The binder covers an open β-sheet face of a PaaI family thioesterase from Acetobacteraceae, where aromatic and aliphatic side chains sit among polar and charged ones. Every structure and binding outcome here is a model's prediction, not an assay measurement.

Target sequence: MDELRGFASHLSALLGFQMLEWREGLARILCEIRPHHLNRAEIIHGGVLMALLDEAGAAAGVYAPEHEKRRHSVTVSLNCQFTGRAQSGRVIATGGVISHGRTLYFSRSEVRDEAGNLLAFGASTHRWRRGDQRAAG

Starting binder, the first working design: GVTEASMDEDGNVVIKYEKGDGEVEATAEHDPDNEDDLQQVQARGKLDDGSDKAVNFIVQIDRRKKRAFVITFVEDEQEPTFEEFDLSQ

Predicted starting complex, target first:
Amino acid sequence: MDELRGFASHLSALLGFQMLEWREGLARILCEIRPHHLNRAEIIHGGVLMALLDEAGAAAGVYAPEHEKRRHSVTVSLNCQFTGRAQSGRVIATGGVISHGRTLYFSRSEVRDEAGNLLAFGASTHRWRRGDQRAAG
Amino acid sequence: GVTEASMDEDGNVVIKYEKGDGEVEATAEHDPDNEDDLQQVQARGKLDDGSDKAVNFIVQIDRRKKRAFVITFVEDEQEPTFEEFDLSQ
């Protein structure tokens, strides 16, 4: 529980994002769609989808078990595509680390509804903060 | 899907893609000023099968491990595809 709460940022808390699964190289984040998540057409806002992709992609590379120091990173780039719509229910963002160097890592992310329909996907690059970099090997 | 991803002499990644009777060759151009081991670049083309559908590639290149991770999405298709290639000689 407490290690999952270390995920929360001011923005993720404001948007009501909840970490469902967080382990080395993987993050799954839940958002229950509420009216403040919707655009004027009453579908989930592209900005909310982007926030989910970013949070899941970034979080996947900064997991630390309870006995280890937390790592932090910043997003260098996020490229995404919006492919579907949702008006209600739950959506789940899944971020996974694809590869990493010493200071940077690649993630892929996606947001799907509970039926498995793809709403958005992304590819991102993140940089660990100084002192949070992965050791070689 | 992607049938080939290879690195040319200038460090660009050349991608060959096939879908049905259509083909695309696209180049993810290397930024020679970027010295990072991990580089993300984009490439695009159009199917040559008369549909003129756009085919977009996001290429995540790990130059130290010599691997390319390619995301392909085609105009009007619901799902992207993900493929990984060895760039070593």

## Mutant 1: position 79

The binder's loop residue Glu79, which forms a salt bridge with target Arg112 and rests on Leu118, changes to Val. Predicted binding is much weaker, with no reliable docking. Valine cannot pair with arginine, which probably accounts for the loss.

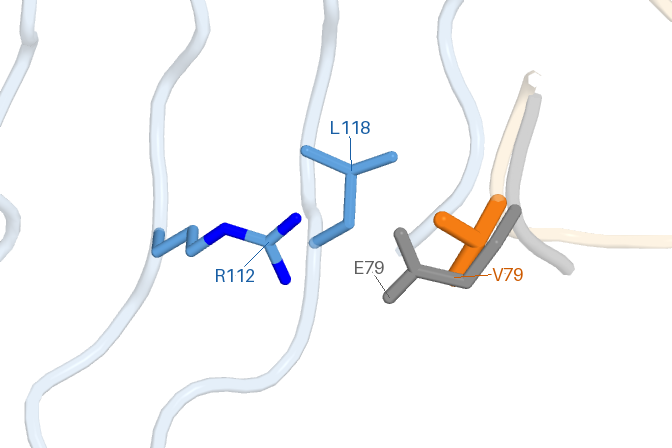
Glu79 to Val, overlaid on the earlier pose by target Arg112 and Leu118, with the old side chain gray, the new one orange and target residues blue. Only one of the repeated predictions is pictured each time, with dashes for its possible hydrogen bonds; some don't hold up in repeat predictions, and the text doesn't count them.

## Mutant 2: positions 40 and 60

Gln40 goes to Ile and Gln60 to Trp. These binder glutamines hydrogen-bond to the target backbone at Ala123 and Ser107 respectively, and touch Ala123 and Phe106. The mutant ranks far lower, and its placement is uncertain. Losing those bonds or adding tryptophan's bulk could be responsible.

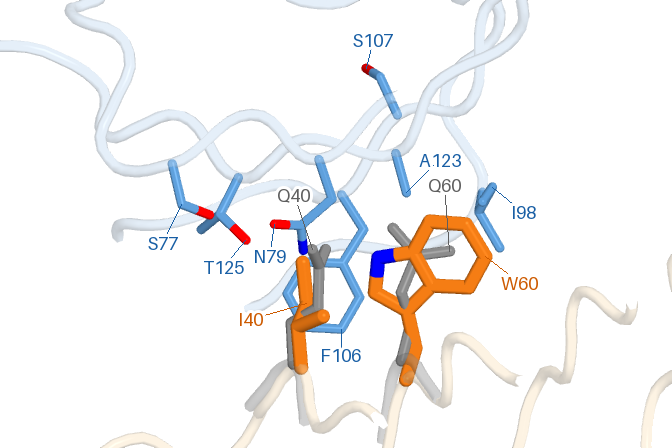
Gln40 to Ile and Gln60 to Trp, with target Asn79, Phe106, Ser107 and Ala123.

## Mutant 3: position 79

Binder Glu79, the partner of target Arg112 and Leu118, becomes Ile. Predicted affinity falls sharply, and no dependable pose emerges. A larger hydrophobic group apparently cannot replace the charge either.

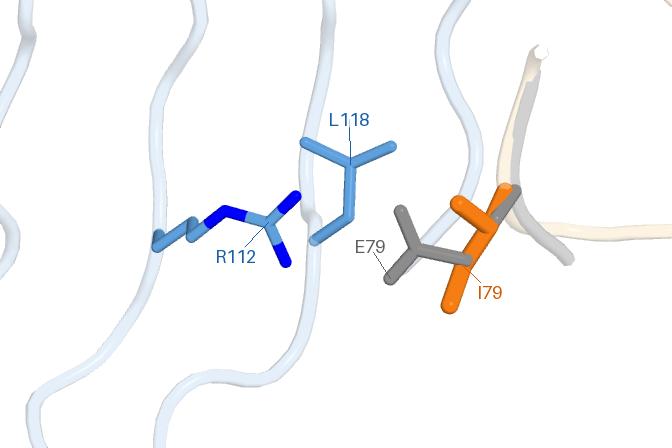
Glu79 to Ile, overlaid on the earlier pose by target Arg112 and Leu118.

## Mutant 4: position 82

Phe82, a binder strand residue lying against target Arg108, changes to Ile. Predicted binding is reduced. The isoleucine touches both Arg108 and Phe121, but a flat ring may suit arginine better than a branched chain does.

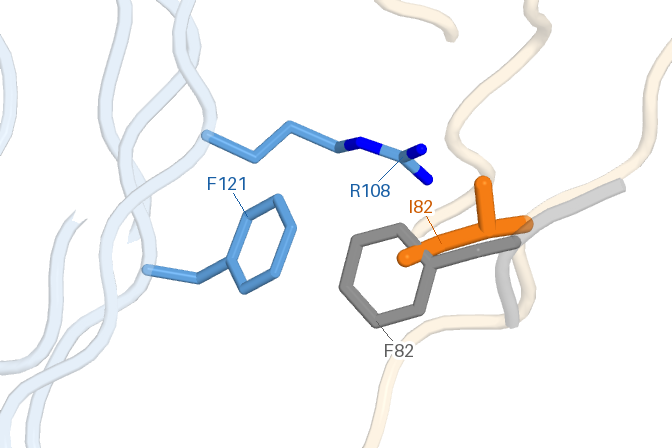
Phe82 to Ile, with target Arg108 and Phe121.

## Mutant 5: position 38

The edit is Leu38 to Tyr, on a binder strand that nestles against target His100, Leu104, Tyr105 and Phe106. Predicted affinity decreases. Tyrosine reaches Gly101 but gives up His100 and Tyr105, and binder Asp36 leaves target Leu104. The ring probably fits this cluster less well.

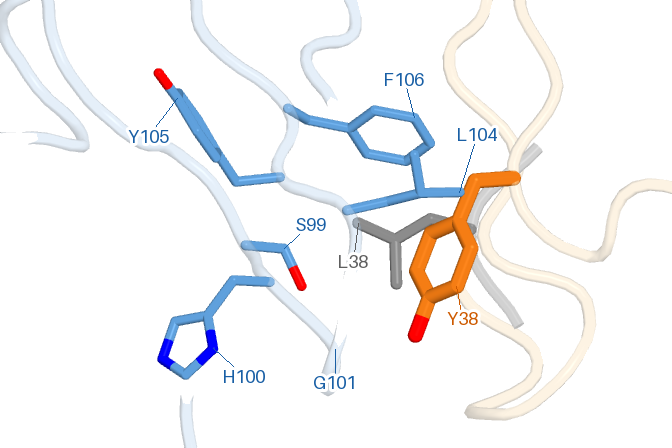
Leu38 to Tyr, with target His100, Gly101, Leu104, Tyr105 and Phe106.

## Mutant 6: position 82

Binder Phe82, resting on target Arg108, changes to Tyr. The mutant ranks higher and becomes the working design. The ring stays on Arg108 while its hydroxyl bonds to Glu110, which seems to outweigh a lost hydrogen bond between binder Gln42 and target Asn79.

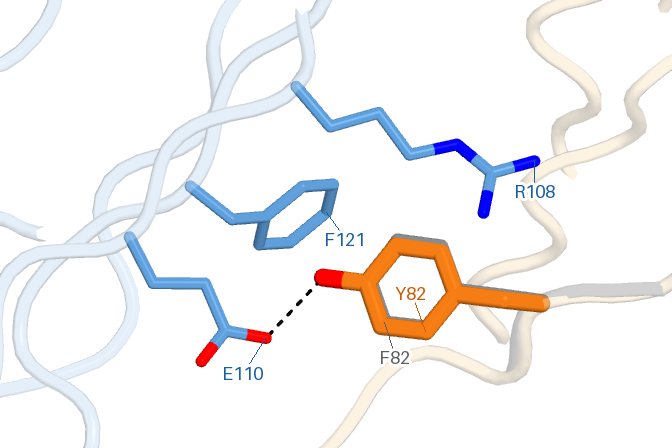
Phe82 to Tyr, with target Arg108, Glu110 and Phe121.

## Mutant 7: positions 73 and 82

Binder Phe73, a strand residue on target Gln81 and Phe121, goes to Val, while Tyr82, on target Arg108 and Glu110, returns to Phe. Predicted binding is weaker. Valine keeps both neighbors, but the bond to Glu110 disappears. Undoing the previous gain could be enough to explain this, so valine's effect is unclear.

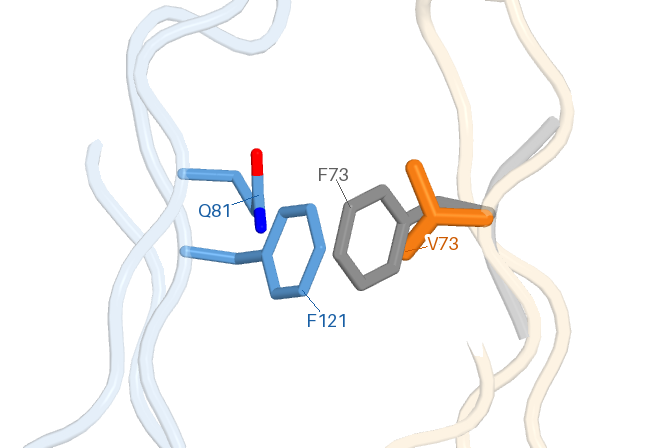
Phe73 to Val, with target Gln81 and Phe121.

## Mutant 8: positions 62 and 80

The binder's Asp62, hydrogen-bonded to target Ser99, becomes Glu, and its loop residue Pro80, on target Leu118 and Phe121, becomes Tyr. Predicted affinity falls. Glu62 keeps its bond and Tyr80 adds bonds to target Arg108 and Glu110, but binder Tyr82 loses its bond to Glu110 and Glu79 slips off Leu118. The tyrosines may compete, or the loop may need proline's rigidity.

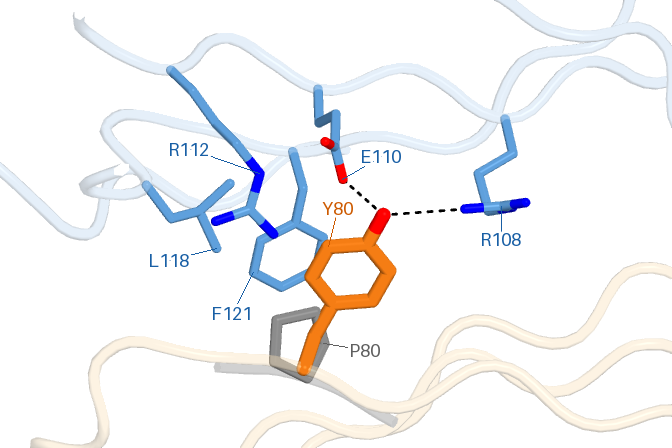
Pro80 to Tyr, with target Arg108, Glu110, Leu118 and Phe121.

## Mutant 9: positions 79 and 80

Glu79 changes to Arg and Pro80 to Val, in the binder loop that meets target Arg112, Leu118 and Phe121. Predicted binding is greatly reduced. Arg79 finds no lasting partner, and Val80 retains only Phe121. Repulsion from Arg112 is plausible, though either edit could contribute.

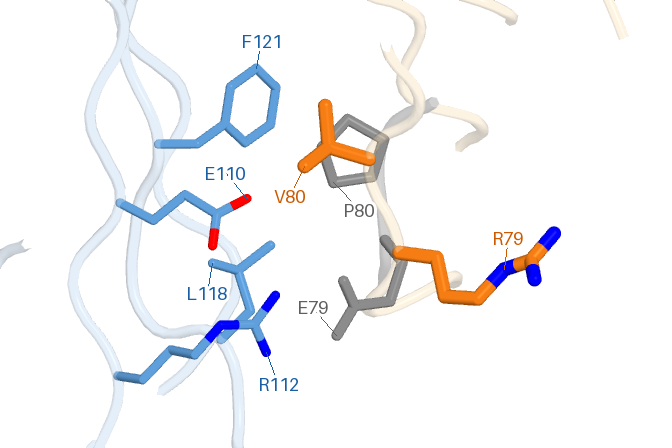
Glu79 to Arg and Pro80 to Val, with target Arg112, Leu118 and Phe121.

## Mutant 10: positions 61 and 73

Binder Ile61, which only grazes target Phe106, becomes Leu, and Phe73, on target Gln81 and Phe121, becomes Tyr. Predicted affinity rises, and both edits enter the working design. Leu61 stays peripheral, while Tyr73 keeps the packing and adds a hydrogen bond to Gln81. Binder Gln42 also regains its bond to target Asn79. The new hydroxyl may help, but neither edit is tested alone.

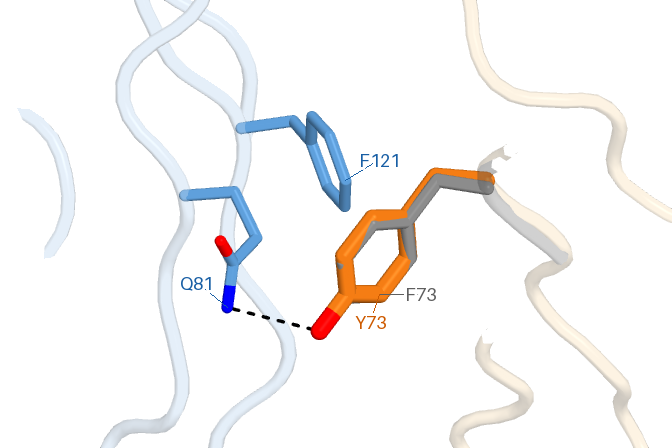
Phe73 to Tyr, with target Gln81 and Phe121.

## Mutant 11: positions 69 and 78

Binder Phe69, covering target Ile98 and Ser99, goes to Leu. Gln78, a binder loop residue touching target Thr83 and bonding to the Leu118 backbone, goes to Glu. The mutant ranks much lower and lacks a trustworthy pose. Leucine offers less surface and glutamate cannot donate a hydrogen bond, so either might matter.

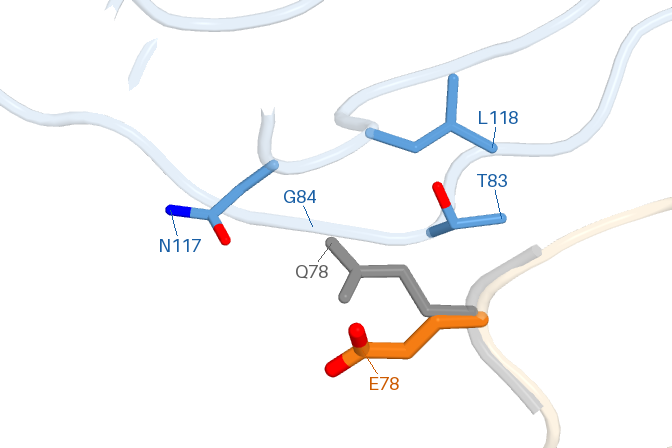
Gln78 to Glu, with target Thr83 and Leu118.

## Mutant 12: positions 58 and 80

The binder edits are Ile58 to Tyr, on a strand touching target Asn79, and Pro80 to Trp, over target Leu118 and Phe121. Predicted affinity decreases steeply, with no convincing placement. Two large rings may crowd the closely packed surfaces.

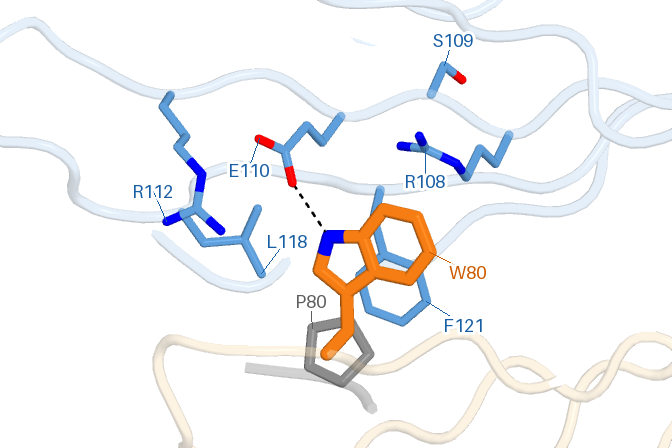
Pro80 to Trp, with target Arg108, Glu110, Leu118 and Phe121.

## Mutant 13: positions 61 and 71

Binder Leu61, at the fringe of target Phe106, changes to Asn, and Ile71, a strand residue on target Arg108 and Phe121, to Val. Predicted binding is improved, so the working design takes both. Asn61 remains marginal and Val71 keeps only Phe121. Elsewhere, binder Asp36 gains a salt bridge to target Arg127, and binder Gln40 bonds to target Asn79 and the Ser124 backbone. The sheets may settle together better, although the edited residues' own contacts do not explain the gain.

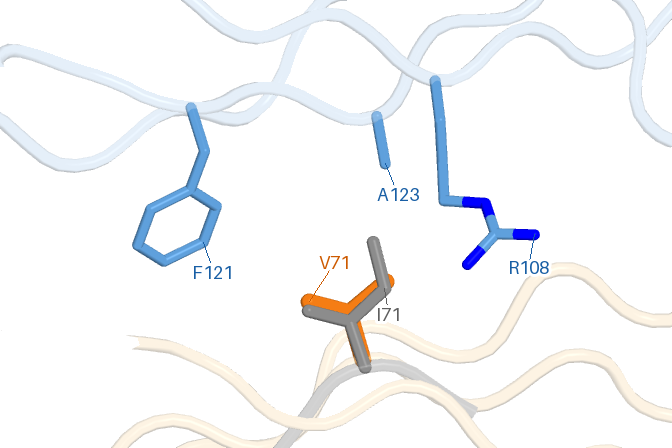
Ile71 to Val, with target Arg108, Phe121 and Ala123.

## Mutant 14: position 69

Binder Phe69, the strand residue over target Ile98 and Ser99, becomes Gln. Predicted binding is weaker. Glutamine keeps Ile98 and bonds to Arg108 but leaves Ser99, while binder Gln40 loses its bonds to target Asn79 and Thr125. A polar contact seems a poor trade for the ring's broad packing.

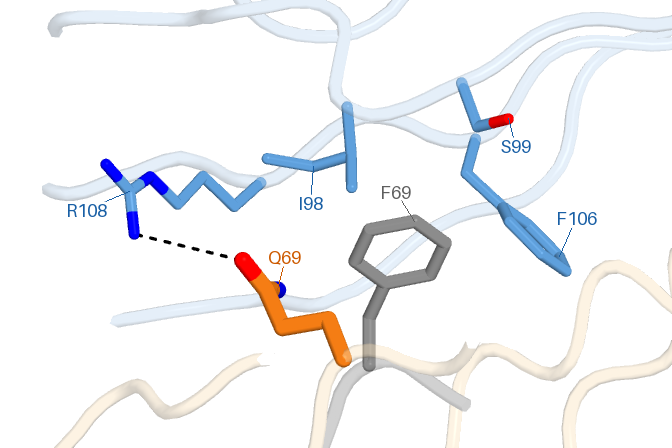
Phe69 to Gln, with target Ile98, Ser99 and Arg108.

## Mutant 15: positions 60 and 64

Binder Gln60 goes to Val and Arg64 to Leu. The glutamine touches target Phe106 and Ala123 and bonds to the backbone at Ser107 and Ser124, while the loop arginine just brushes target His100 and Gly101. Predicted affinity falls a long way. Val60 touches Ile98 and Phe106 without hydrogen bonds, and Leu64 makes no consistent contact. The lost backbone bonds are the likelier cause, though this is not isolated.

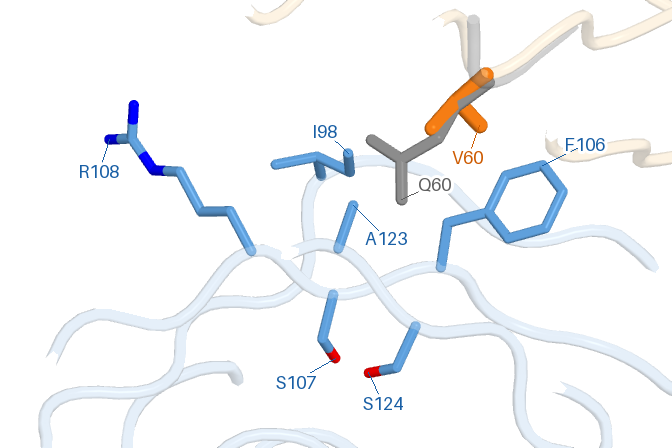
Gln60 to Val, with target Ile98, Phe106, Ser107, Ala123 and Ser124.

## Mutant 16: positions 79 and 82

Binder Glu79, paired with target Arg112, becomes Arg, and Tyr82, on target Arg108 and Glu110, becomes Thr. This mutant ranks far lower. Arg79 has no stable contact, and Thr82 bonds to Arg108 but misses Glu110. Both lost interactions probably count.

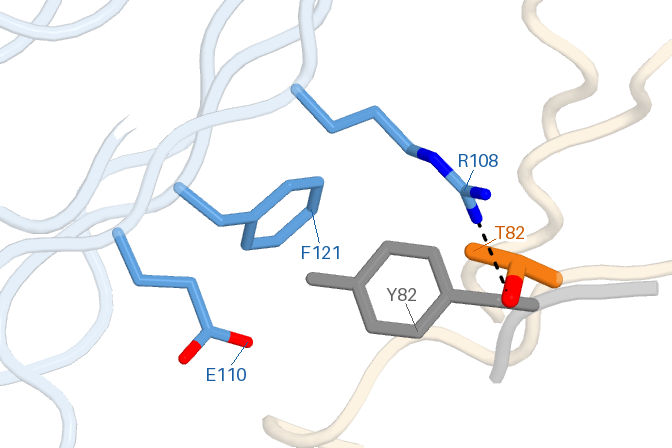
Tyr82 to Thr, with target Arg108, Glu110 and Phe121.

## Mutant 17: position 79

Glu79 to Val recurs in the current working design, where the glutamate still meets target Arg112 and Leu118. Predicted binding is reduced, and valine holds neither partner. The drop is milder than before, perhaps because the rest of the interface now compensates.

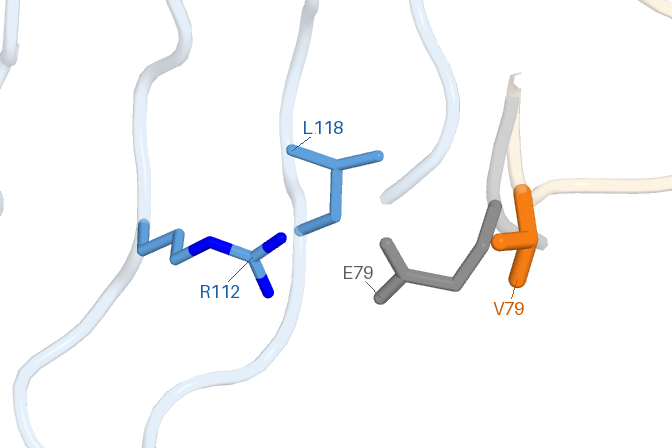
Glu79 to Val, with target Arg112 and Leu118.

## Mutant 18: positions 71 and 82

Binder Val71, on target Phe121, changes to Asp, and Tyr82, on target Arg108 and Glu110, to Leu. Predicted affinity decreases greatly. Asp71 forms a salt bridge with Arg108, while Leu82 keeps Arg108 but loses Glu110. The new ion pair may not repay that loss plus the cost of burying a charge beside Phe121.

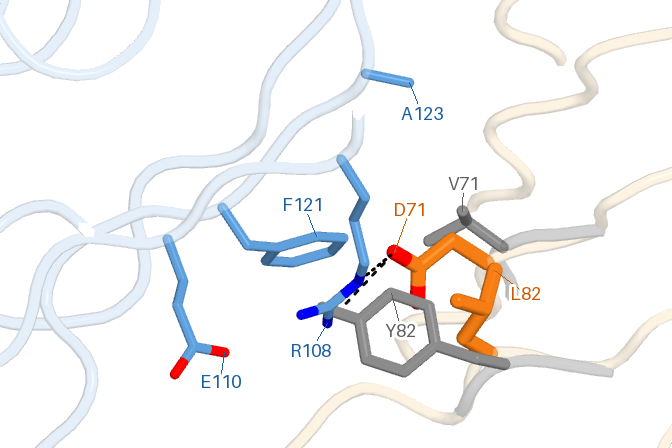
Val71 to Asp and Tyr82 to Leu, with target Arg108, Glu110 and Phe121.

## Mutant 19: position 73

Binder Tyr73, now packed on target Gln81 and Phe121 without a steady hydrogen bond, becomes Asn. Predicted binding is far weaker, and the docking is unreliable. A short polar side chain presumably cannot supply the ring's packing.

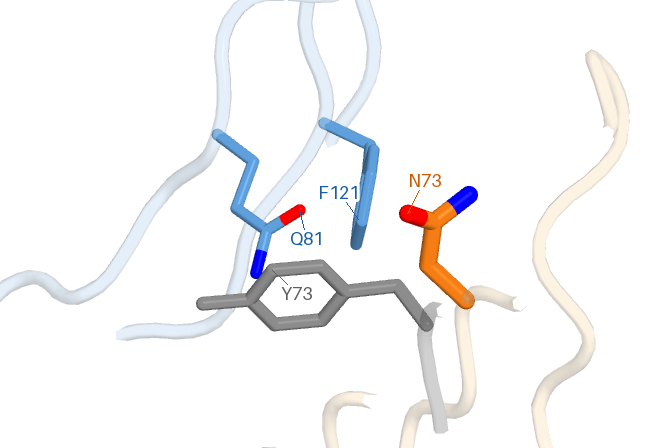
Tyr73 to Asn, with target Gln81 and Phe121.

## What the target wants

The best design is mutant 13, which carries Ile61 to Asn, Ile71 to Val, Phe73 to Tyr and Phe82 to Tyr. It ranks far higher than the start, and its interface is predicted with confidence.

Final binder: GVTEASMDEDGNVVIKYEKGDGEVEATAEHDPDNEDDLQQVQARGKLDDGSDKAVNFIVQNDRRKKRAFVVTYVEDEQEPTYEEFDLSQ

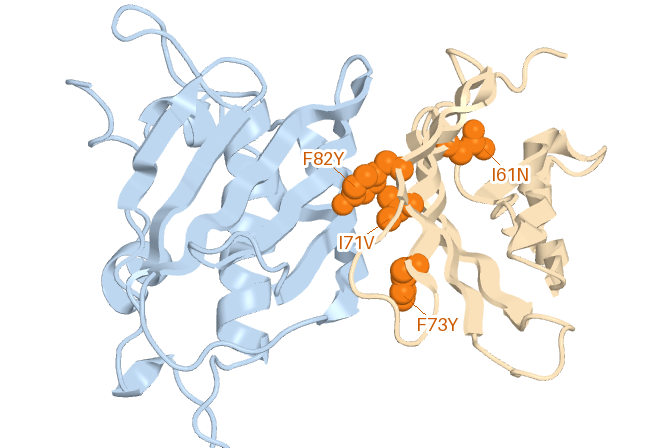
The final complex, with the target pale blue, the binder pale orange and side chains that differ from the start as orange spheres.

The predictions favor glutamate at binder position 79, facing target Arg112, and tyrosine at 82, spanning target Arg108 and Glu110. For packing, they favor binder Leu38 in the cluster around target Leu104, Phe69 over target Ile98, and an aromatic ring at 73 against target Gln81 and Phe121.

With evidence only from paired edits, they also favor keeping binder Gln40 and Gln60 for their bonds to the target backbone, and compact Val71 and Pro80 against target Phe121. Binder position 61 hardly engages the target and accepts a polar residue.

The predictions argue against removing or reversing the charge at binder position 79, putting large rings in place of compact residues, and trading aromatic packing for polar side chains, even when the swap creates a new hydrogen bond.